# Supplementary Note: Stepwise Substitutions in an Antibody Fv against Subunit F of a Na(+)-Translocating NADH-Quinone Reductase

## Sequences and site

The target was subunit F of the Na(+)-translocating NADH-quinone reductase from Bacteroidota, possibly a single domain of it.

Target sequence: MNIVGRELEADGFEFMAVNSKPKKNPQFMCLKEKKLHFIVVRNVVYPKNPRAYDTVFMKKMKENAEKFEARAYYAGVGLSNATDQKLPVSLNEDYVVDYDGLIEV

Starting design, an antibody Fv (VH and VL): VH: EVQLVQSGAEVKKPGSSVKVSCKASGGIFSDMIISWVRQAPGQGLEWMGGYFIFSDATNYAQKFQGRVTITADESTSTAYMELSSLRSEDTAVYYCARLVISHGEVDGLVALYLEYWGQGTLVTVSS VL: DIQMTQSPSSLSASVGDRVTITCRASQSISSDLNWYQQKPGKAPKLLIYDASSLQSGVPSRFSGSGSGTDFTLTISSLQPEDFATYYCQQSDSLPWTFGQGTKLEIK

Backbone model:
């Protein structure tokens, strides 16, 4: 998701690799203050809570990150239809983004 | 110990493509990060891009964006670099190298360096 | 892109000499600087990483120093096998960039 990448750049992260492939994780492997960060990004459609993540999966991601002495993070990006949040989100319609930064796991 | 063995020299015509292989042994391939670096005759070293095998993630130098593709085949422990739309100035030795991420024991700070290098592959582009 | 400028571009020295090669970055790279040695027809070989850390198996006559923009590789007593080209490389930000090289020749 472009919003997470843009905020990371604005916050001074240096990207070592970016992954946009389906079902491949993490989406970002980056450095800040010379520390390695693995960041899993999920788009979460209203009414689901974008700050609630799959704890079993993220524990596994944390274990994988520890192999590289990296810290693991979750970035949940909430999406809703801009006209009516009960309507589906689609490519050609406006949508609202609810993103509140990284959650360390 | 990690060893990287590259495919042999190639002669190519302008406008064509080349695909160089880099076979790894002596480590866990999926944990490797492979960089590609080239060196034109009598010139210095130029980083082209890198590839995280476990996550299938890439980063390419802007200069090569759109012409370079880095891939890997885990079943054969082999990384590949393909460069398209070749020109005479692409004549160079192409190296694969494993990126090492080192962490300071006291401060945890990351150092990044290229420790293991393939022997190089000469690619000559001539009409 | 961060430009890395080495000096001198070449030098002649005798066995036993103390040799100093410098590398300057166009912006601060903290300690994210590596030194490589390359002999003709061979791949580069890592000597020093993170400005001053000596790679395993590299003789102690090699040392590195510096931070920020100015870095130095020193060979305390030159040996016959040290005649080669030396490259610095920054690993602070992508794309990683190398200096133009310093060719060290026998006098």

Every structure and every binding outcome below was computed; none was measured. The prefixes H: and L: mark the binder's heavy and light chains, and residues without a prefix belong to the target. Numbering is sequential along each chain as shown, not an antibody scheme.

The site combined a greasy surface with a basic rim. Strand residues M16, A17, M29, L31, L36 and F38, together with helix residue F68, offered hydrophobic surface. Lysines K21, K24, K34, K35 and K67 lay around it, and E14 and E69 supplied acidic spots.

In the starting design, CDR-H2 lay over the greasy part: H:F52 packed on M16, A17 and M29, and H:F54 on P26, M29, F38 and F68. Next to them, H:D56 formed a salt bridge with K21. CDR-H3 reached the K34 side through H:L109 and H:V110, while H:H103 hydrogen-bonded to E69 and to the backbone of F68. In the light chain, L:D32 and L:D50 formed salt bridges with K34, and L:L94 packed on M16.

Each mutant below was built on the running best, which at the outset was the starting design.

## 1. H:S55->T/H:D56->S/L:S30->V

In the presence of H:S55->T/H:D56->S/L:S30->V, binding to the target was predicted to be diminished, and the running best stayed as it was. In CDR-H2, the backbone of H:S55 had hydrogen-bonded to N19, and H:D56 had packed on K21 and K24 with a salt bridge to K21. L:S30, in CDR-L1, had only grazed K34. None of the three replacements could be placed reliably by the model. Losing the negative charge of H:D56 beside two lysines may have contributed, but the swaps were not separated.

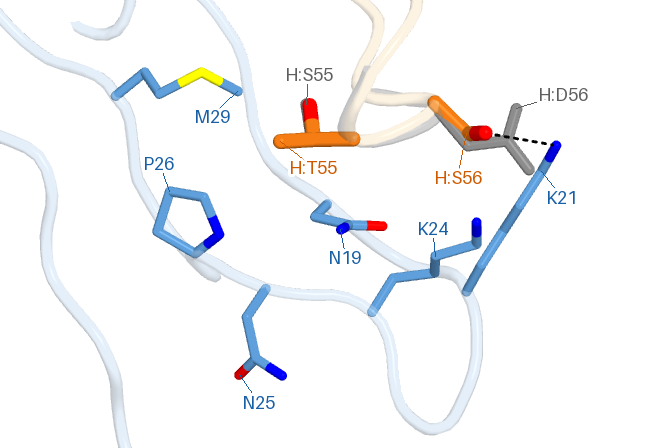
Close-up of H:S55->T/H:D56->S with target residues N19, K21, K24, N25, P26 and M29; the old side chains are gray, the new ones orange and the target's residues blue. Throughout, dashed lines are the polar contacts of just the one model drawn; some don't hold up in repeat predictions, and the text doesn't count them.

## 2. H:F52->N

Following H:F52->N, the target was expected to be bound far worse than by the running best, so the swap was dropped. H:F52 had laid its aromatic ring on M16, A17 and M29. The model gave no trustworthy position for the asparagine. The likely reason is that a smaller, polar side chain is a poor partner for such a hydrophobic patch.

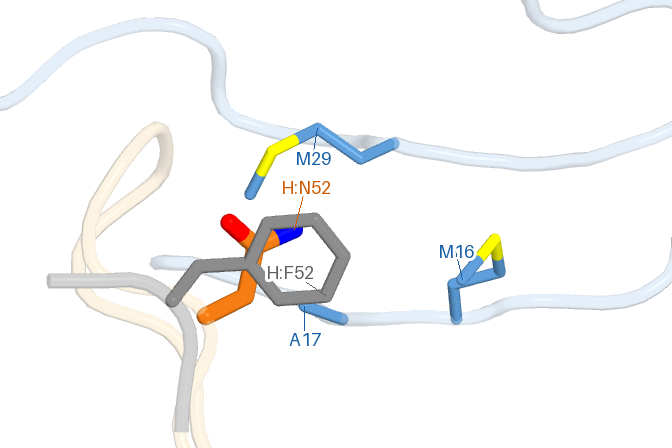
Close-up of H:F52->N, laid onto the earlier design's pose, with target residues M16, A17 and M29.

## 3. H:D56->R

With H:D56->R put into the binder, computed affinity for the target fell, and H:D56 was kept. The aspartate had packed on K21 and K24 and formed a salt bridge with K21, and its backbone had hydrogen-bonded to K21 as well. Arginine's placement was left uncertain. Its positive charge would be expected to repel the two lysines that the aspartate had attracted.

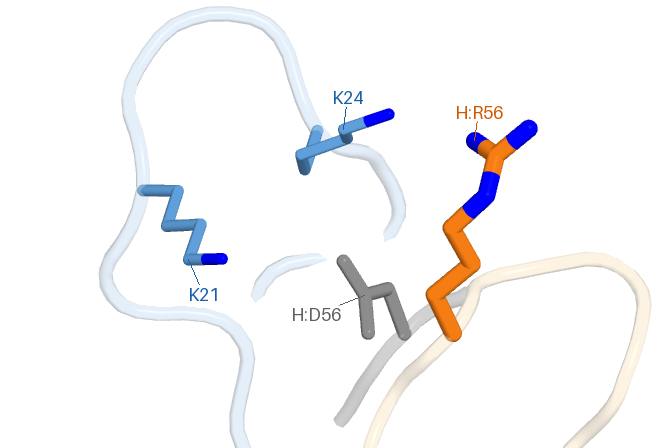
Close-up of H:D56->R with target residues K21 and K24.

## 4. H:L99->F

In the presence of H:L99->F, binding to the target appeared unaffected in the prediction, and the swap was not carried forward. H:L99, in CDR-H3, had made only glancing contact with M16, whereas the phenylalanine packed on it. Elsewhere in the loop, H:I101 gained packing on F68 and H:V110 on E69. Against that, H:H103 lost its hydrogen bond to the backbone of F68, and H:V110 lost its packing on L31 and K34. The gains and losses may simply have offset each other.

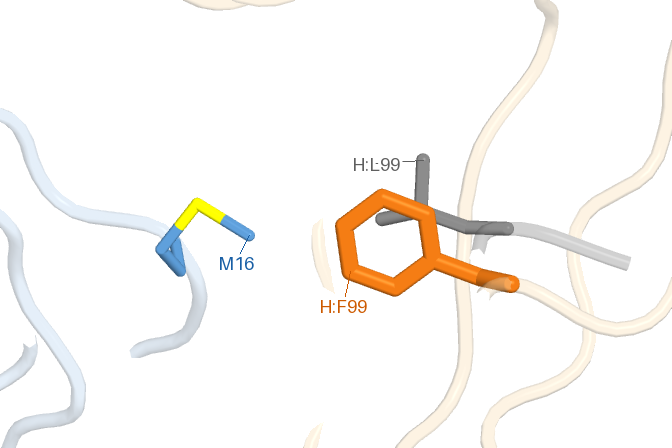
Close-up of H:L99->F with target residue M16.

## 5. H:L99->V/H:V110->W

Following H:L99->V/H:V110->W, the target was predicted to be bound far worse than by the running best, which remained in place. H:V110, in CDR-H3, had packed on L31, K34 and K35 and paired with K34 backbone to backbone; H:L99 had barely met M16. Neither new side chain settled into a dependable position. Tryptophan is much larger than valine and may not have fitted there, though the pair was never split.

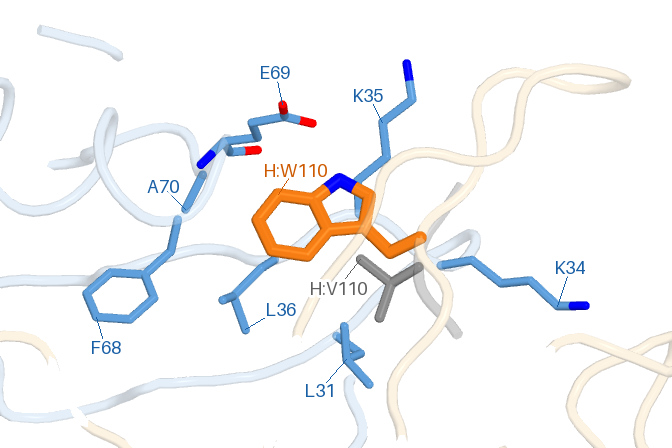
Close-up of H:V110->W with target residues L31, K34, K35, L36, F68, E69 and A70.

## 6. L:L94->Y

With L:L94->Y put into the binder, predicted affinity for the target rose, and this mutant became the running best. L:L94, in CDR-L3, had packed on M16, with a backbone hydrogen bond to E14. The tyrosine packed on both F15 and M16, although the bond to E14 no longer appeared. H:N59, in CDR-H2, also came to pack on M16. The broader aromatic surface probably suited this stretch of the target.

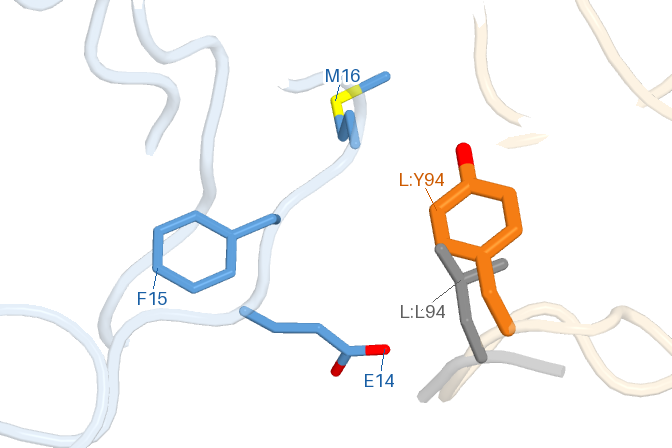
Close-up of L:L94->Y with target residues E14, F15 and M16.

## 7. H:F52->Y/H:T58->P/H:L99->F

In the presence of H:F52->Y/H:T58->P/H:L99->F, binding to the target appeared greatly diminished in the model, and none of the swaps was kept. H:F52 had packed on M16, A17 and M29, while H:T58 had touched A17 and V18 only lightly, as H:L99 had M16. All three replacements were left without a reliable placement. H:L99->F had made no difference alone in the starting design, so suspicion leans toward the two CDR-H2 swaps. Proline, which stiffens the backbone, is one plausible culprit.

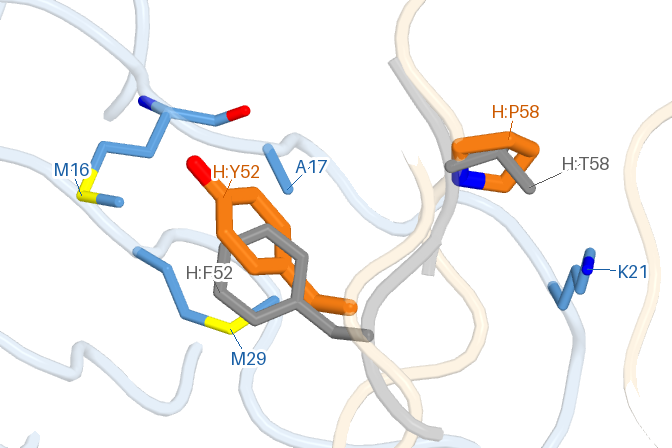
Close-up of H:F52->Y/H:T58->P, laid onto the earlier design's pose, with target residues M16, A17, K21 and M29.

## 8. H:F52->W/H:D107->T/H:L109->N

Following H:F52->W/H:D107->T/H:L109->N, the target was expected to be bound worse than by the running best, so all three were set aside. The tryptophan kept M16, A17 and M29 and added F38. In CDR-H3, H:N109 held K34 but lost the leucine's packing on K35, and H:T107 lost the slight contact H:D107 had made with K35. H:H103 exchanged its bond to the F68 backbone for one to E69, and H:L112 came off M16. The contacts do not show which swap was responsible.

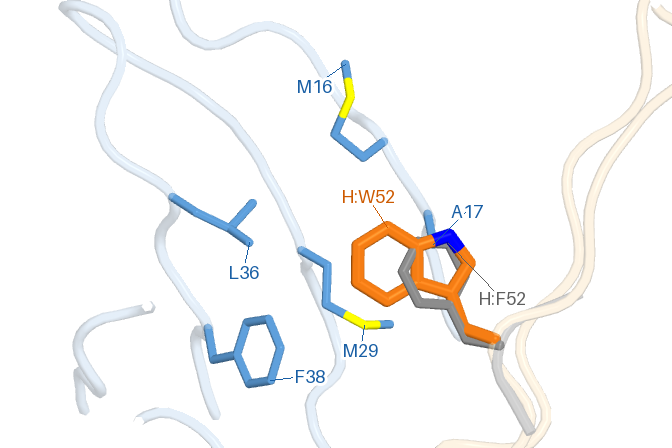
Close-up of H:F52->W with target residues M16, A17, M29, L36 and F38.

## 9. H:D56->E/H:L109->N

With H:D56->E/H:L109->N put into the binder, computed affinity for the target rose, and both swaps were carried forward. H:D56 had formed salt bridges with K21 and K24; the glutamate kept the one with K24 and let K21 go. H:L109 had packed on K34 and K35; the asparagine packed on K34 and hydrogen-bonded to K35. Nearby, H:F54 gained N64, H:S55 gained M29 and H:A57 gained V18. Both swaps put side chains suited to lysine next to lysines, but their shares of the gain are unknown.

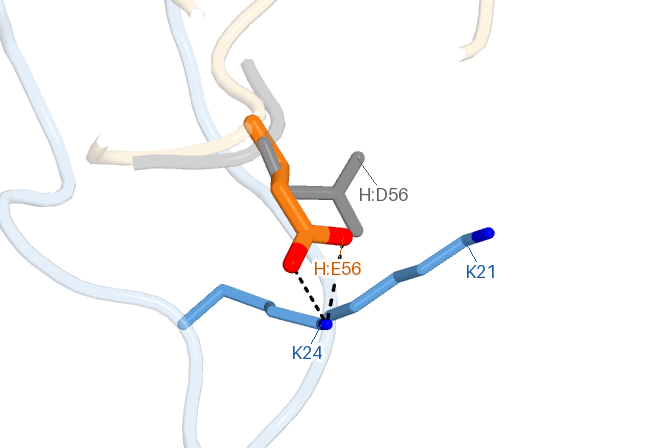
Close-up of H:D56->E with target residues K21 and K24.

## 10. H:F52->L/H:N59->G

In the presence of H:F52->L/H:N59->G, binding to the target was predicted to be much diminished, and the running best was retained. H:F52 had covered M16, A17 and M29, but the leucine packed on F68 instead. The side chain of H:N59 had hydrogen-bonded to the backbone of F15 and M16, and glycine, having no side chain, could not replace those bonds. H:F54 and H:S55 also lost M29. The two swaps were not tested apart.

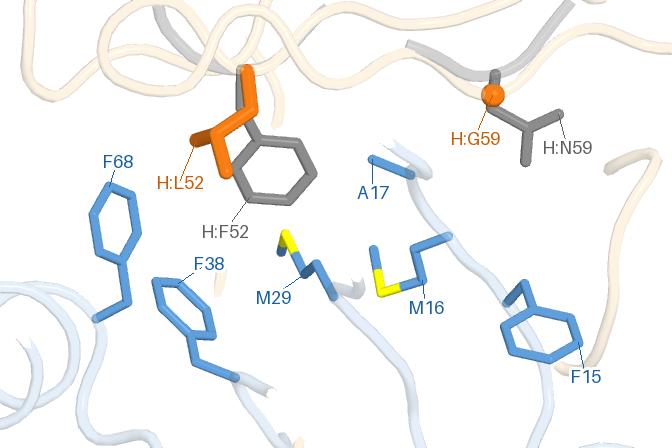
Close-up of H:F52->L/H:N59->G with target residues F15, M16, A17, M29, F38 and F68.

## 11. H:D31->K/H:F52->I

Following H:D31->K/H:F52->I, the target was predicted to be bound far worse than by the running best, and neither swap was kept. H:D31, in CDR-H1, had lightly touched K67 and F68, and H:F52 had again packed on M16, A17 and M29. The model was unsure where either new side chain would sit. Isoleucine is greasy but lacks an aromatic ring, and the added lysine would bring positive charge toward K67; either could have hurt.

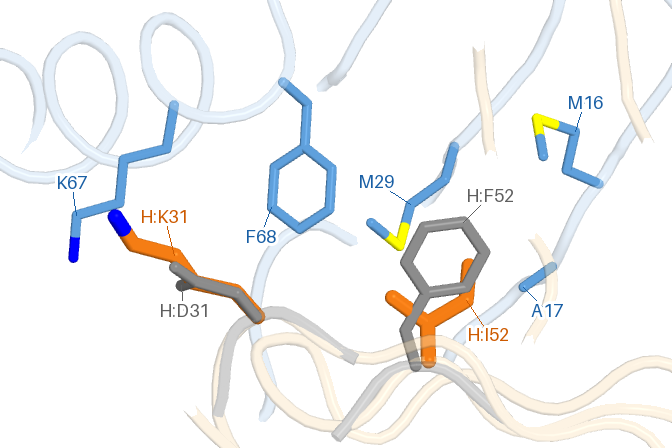
Close-up of H:F52->I/H:D31->K, laid onto the earlier design's pose, with target residues M16, A17, M29, K67 and F68.

## 12. H:I33->P

With H:I33->P put into the binder, predicted affinity for the target fell, and H:I33 stayed. This CDR-H1 isoleucine had packed on F68, whereas the proline made no lasting contact with the target. H:F54 also lost N64, and H:S55 lost M29. The simplest reading is that hydrophobic contact with F68 was lost and its neighbors shifted.

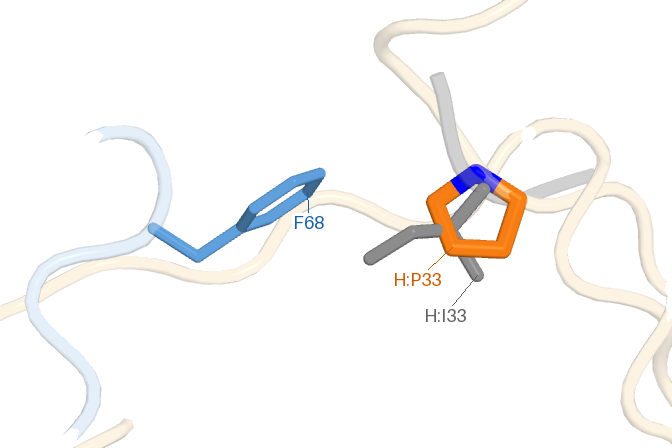
Close-up of H:I33->P with target residue F68.

## 13. H:F52->W/H:A57->G/H:N109->K

In the presence of H:F52->W/H:A57->G/H:N109->K, binding to the target appeared enhanced in the prediction, and all three swaps entered the running best. The tryptophan kept M16, A17 and M29 and extended to L36, F38 and F68. H:G57 only brushed A17, V18, N19 and M29, where the alanine had packed on the first three. H:K109 still packed on K34 but lost the asparagine's hydrogen bond to K35. The larger aromatic surface at H:52 is the likeliest source of the gain, though no mutant isolated it.

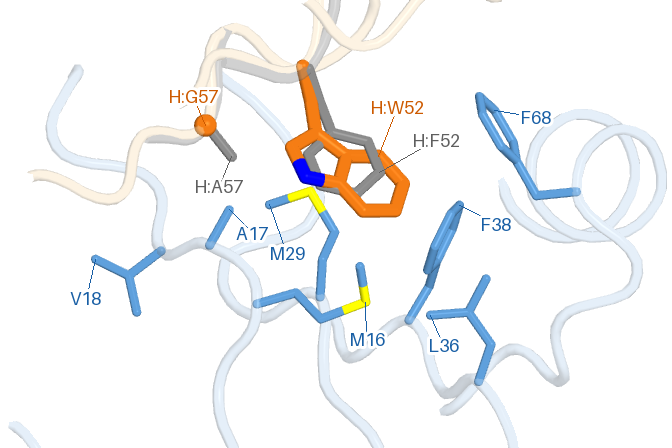
Close-up of H:F52->W/H:A57->G with target residues M16, A17, V18, M29, L36, F38 and F68.

## 14. L:Y94->K

Following L:Y94->K, the target was expected to be bound worse than by the running best, and the tyrosine was kept. L:Y94 had packed on M16. The lysine's side chain hydrogen-bonded to the M16 backbone instead, and H:F54 regained M29. Those contacts evidently did not compensate, perhaps because a charged, flexible chain covers a methionine less well than an aromatic ring does.

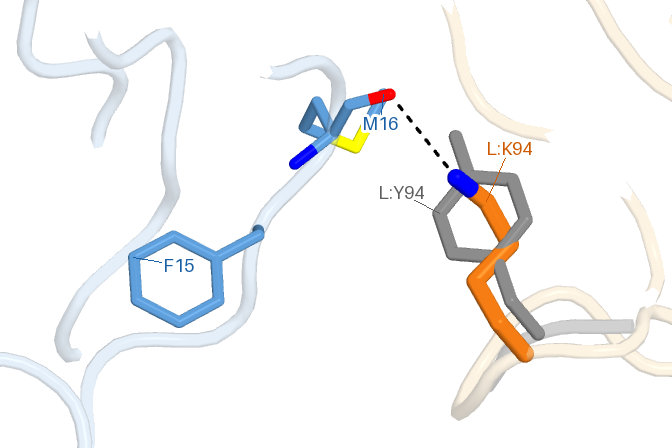
Close-up of L:Y94->K with target residues F15 and M16.

## 15. H:S55->T

With H:S55->T put into the binder, computed affinity for the target rose, and the threonine was carried forward. The backbone hydrogen bond to N19 survived the swap. The serine had packed on M29 alone, while the threonine packed on P26, M29 and F38, a gain that its extra methyl group may explain. H:F54 moved off P26 and F38 and onto K67, H:I101 gained M16, and L:Y94 regained F15.

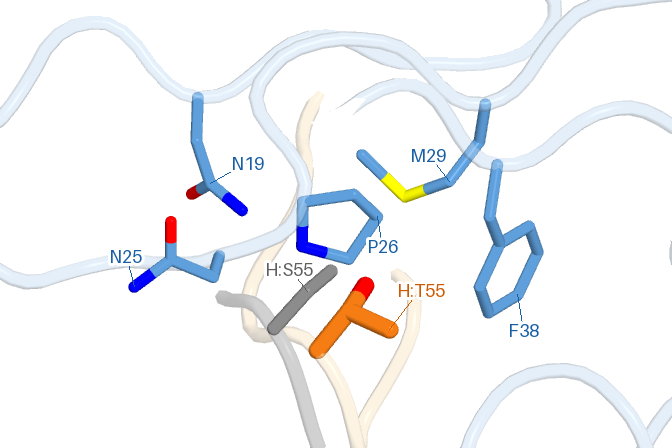
Close-up of H:S55->T with target residues N19, N25, P26, M29 and F38.

## 16. H:G57->A/L:S30->N/L:D32->N

In the presence of H:G57->A/L:S30->N/L:D32->N, binding to the target was predicted to be diminished, and the running best was left unchanged. H:A57 packed on A17, V18, N19 and M29, which the glycine had only skimmed. In CDR-L1, L:N32 replaced the aspartate's salt bridge to K34 with a hydrogen bond, and L:N30 made no stable contact. H:T55 lost F38. Removing a negative charge facing K34 may have mattered, but the three swaps were not separated.

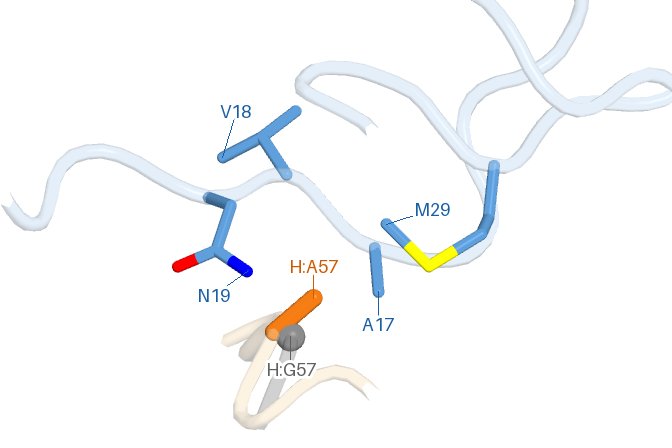
Close-up of H:G57->A with target residues A17, V18, N19 and M29.

## Final design

The overall best was the mutant from section 15, predicted to bind far better than the starting design. It carried H:F52->W, H:S55->T, H:D56->E, H:A57->G, H:L109->K and L:L94->Y.

Final design: VH: EVQLVQSGAEVKKPGSSVKVSCKASGGIFSDMIISWVRQAPGQGLEWMGGYWIFTEGTNYAQKFQGRVTITADESTSTAYMELSSLRSEDTAVYYCARLVISHGEVDGKVALYLEYWGQGTLVTVSS VL: DIQMTQSPSSLSASVGDRVTITCRASQSISSDLNWYQQKPGKAPKLLIYDASSLQSGVPSRFSGSGSGTDFTLTISSLQPEDFATYYCQQSDSYPWTFGQGTKLEIK

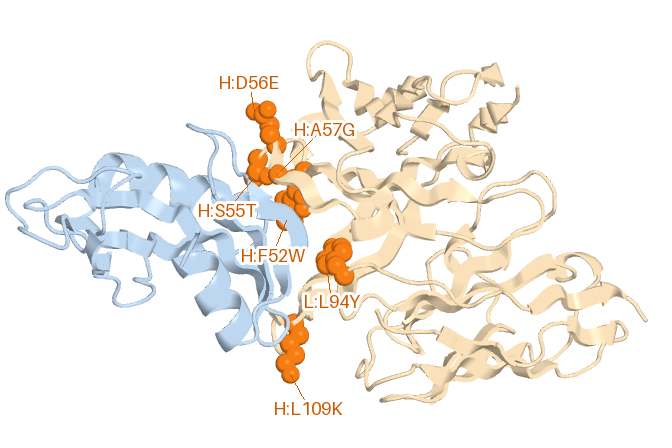
The whole final complex, with the target in pale blue, the binder in pale orange and the side chains that differ from the start as orange spheres.

## What this target wants from a binder

The predictions favor a large aromatic side chain at H:52, over M16, A17, M29 and the neighboring greasy residues. Asparagine failed there alone; tyrosine, leucine and isoleucine failed only in company. Tryptophan lost in one combination and won in another, so it is favored but not proven by itself.

At H:56, facing K21 and K24, they favor an acidic side chain. Arginine was worse alone, serine was worse in a combination, and glutamate improved on aspartate alongside a change at H:109. An acid at L:32, opposite K34, looks useful for the same reason, with less certainty.

At L:94, an aromatic residue near F15 and M16 is favored: tyrosine beat leucine, and lysine was worse than tyrosine, each as a single swap. At H:55, threonine beat serine alone, although it had earlier appeared in a losing trio.

Isoleucine is preferred to proline at H:33, against F68. H:N59 is worth keeping for its hydrogen bonds to the target's backbone, though its loss was tested only together with a change at H:52. Tryptophan at H:110 and proline at H:58 are best avoided, with the same reservation.

Some positions remain open. Phenylalanine at H:99 made no difference alone, and the small residues at H:57 and the various side chains at H:109 were never tested by themselves.

In short, the predictions favor aromatic cover over the greasy center and negative charge toward the lysines, and they count against positive charge at H:56 and polar replacement at H:52.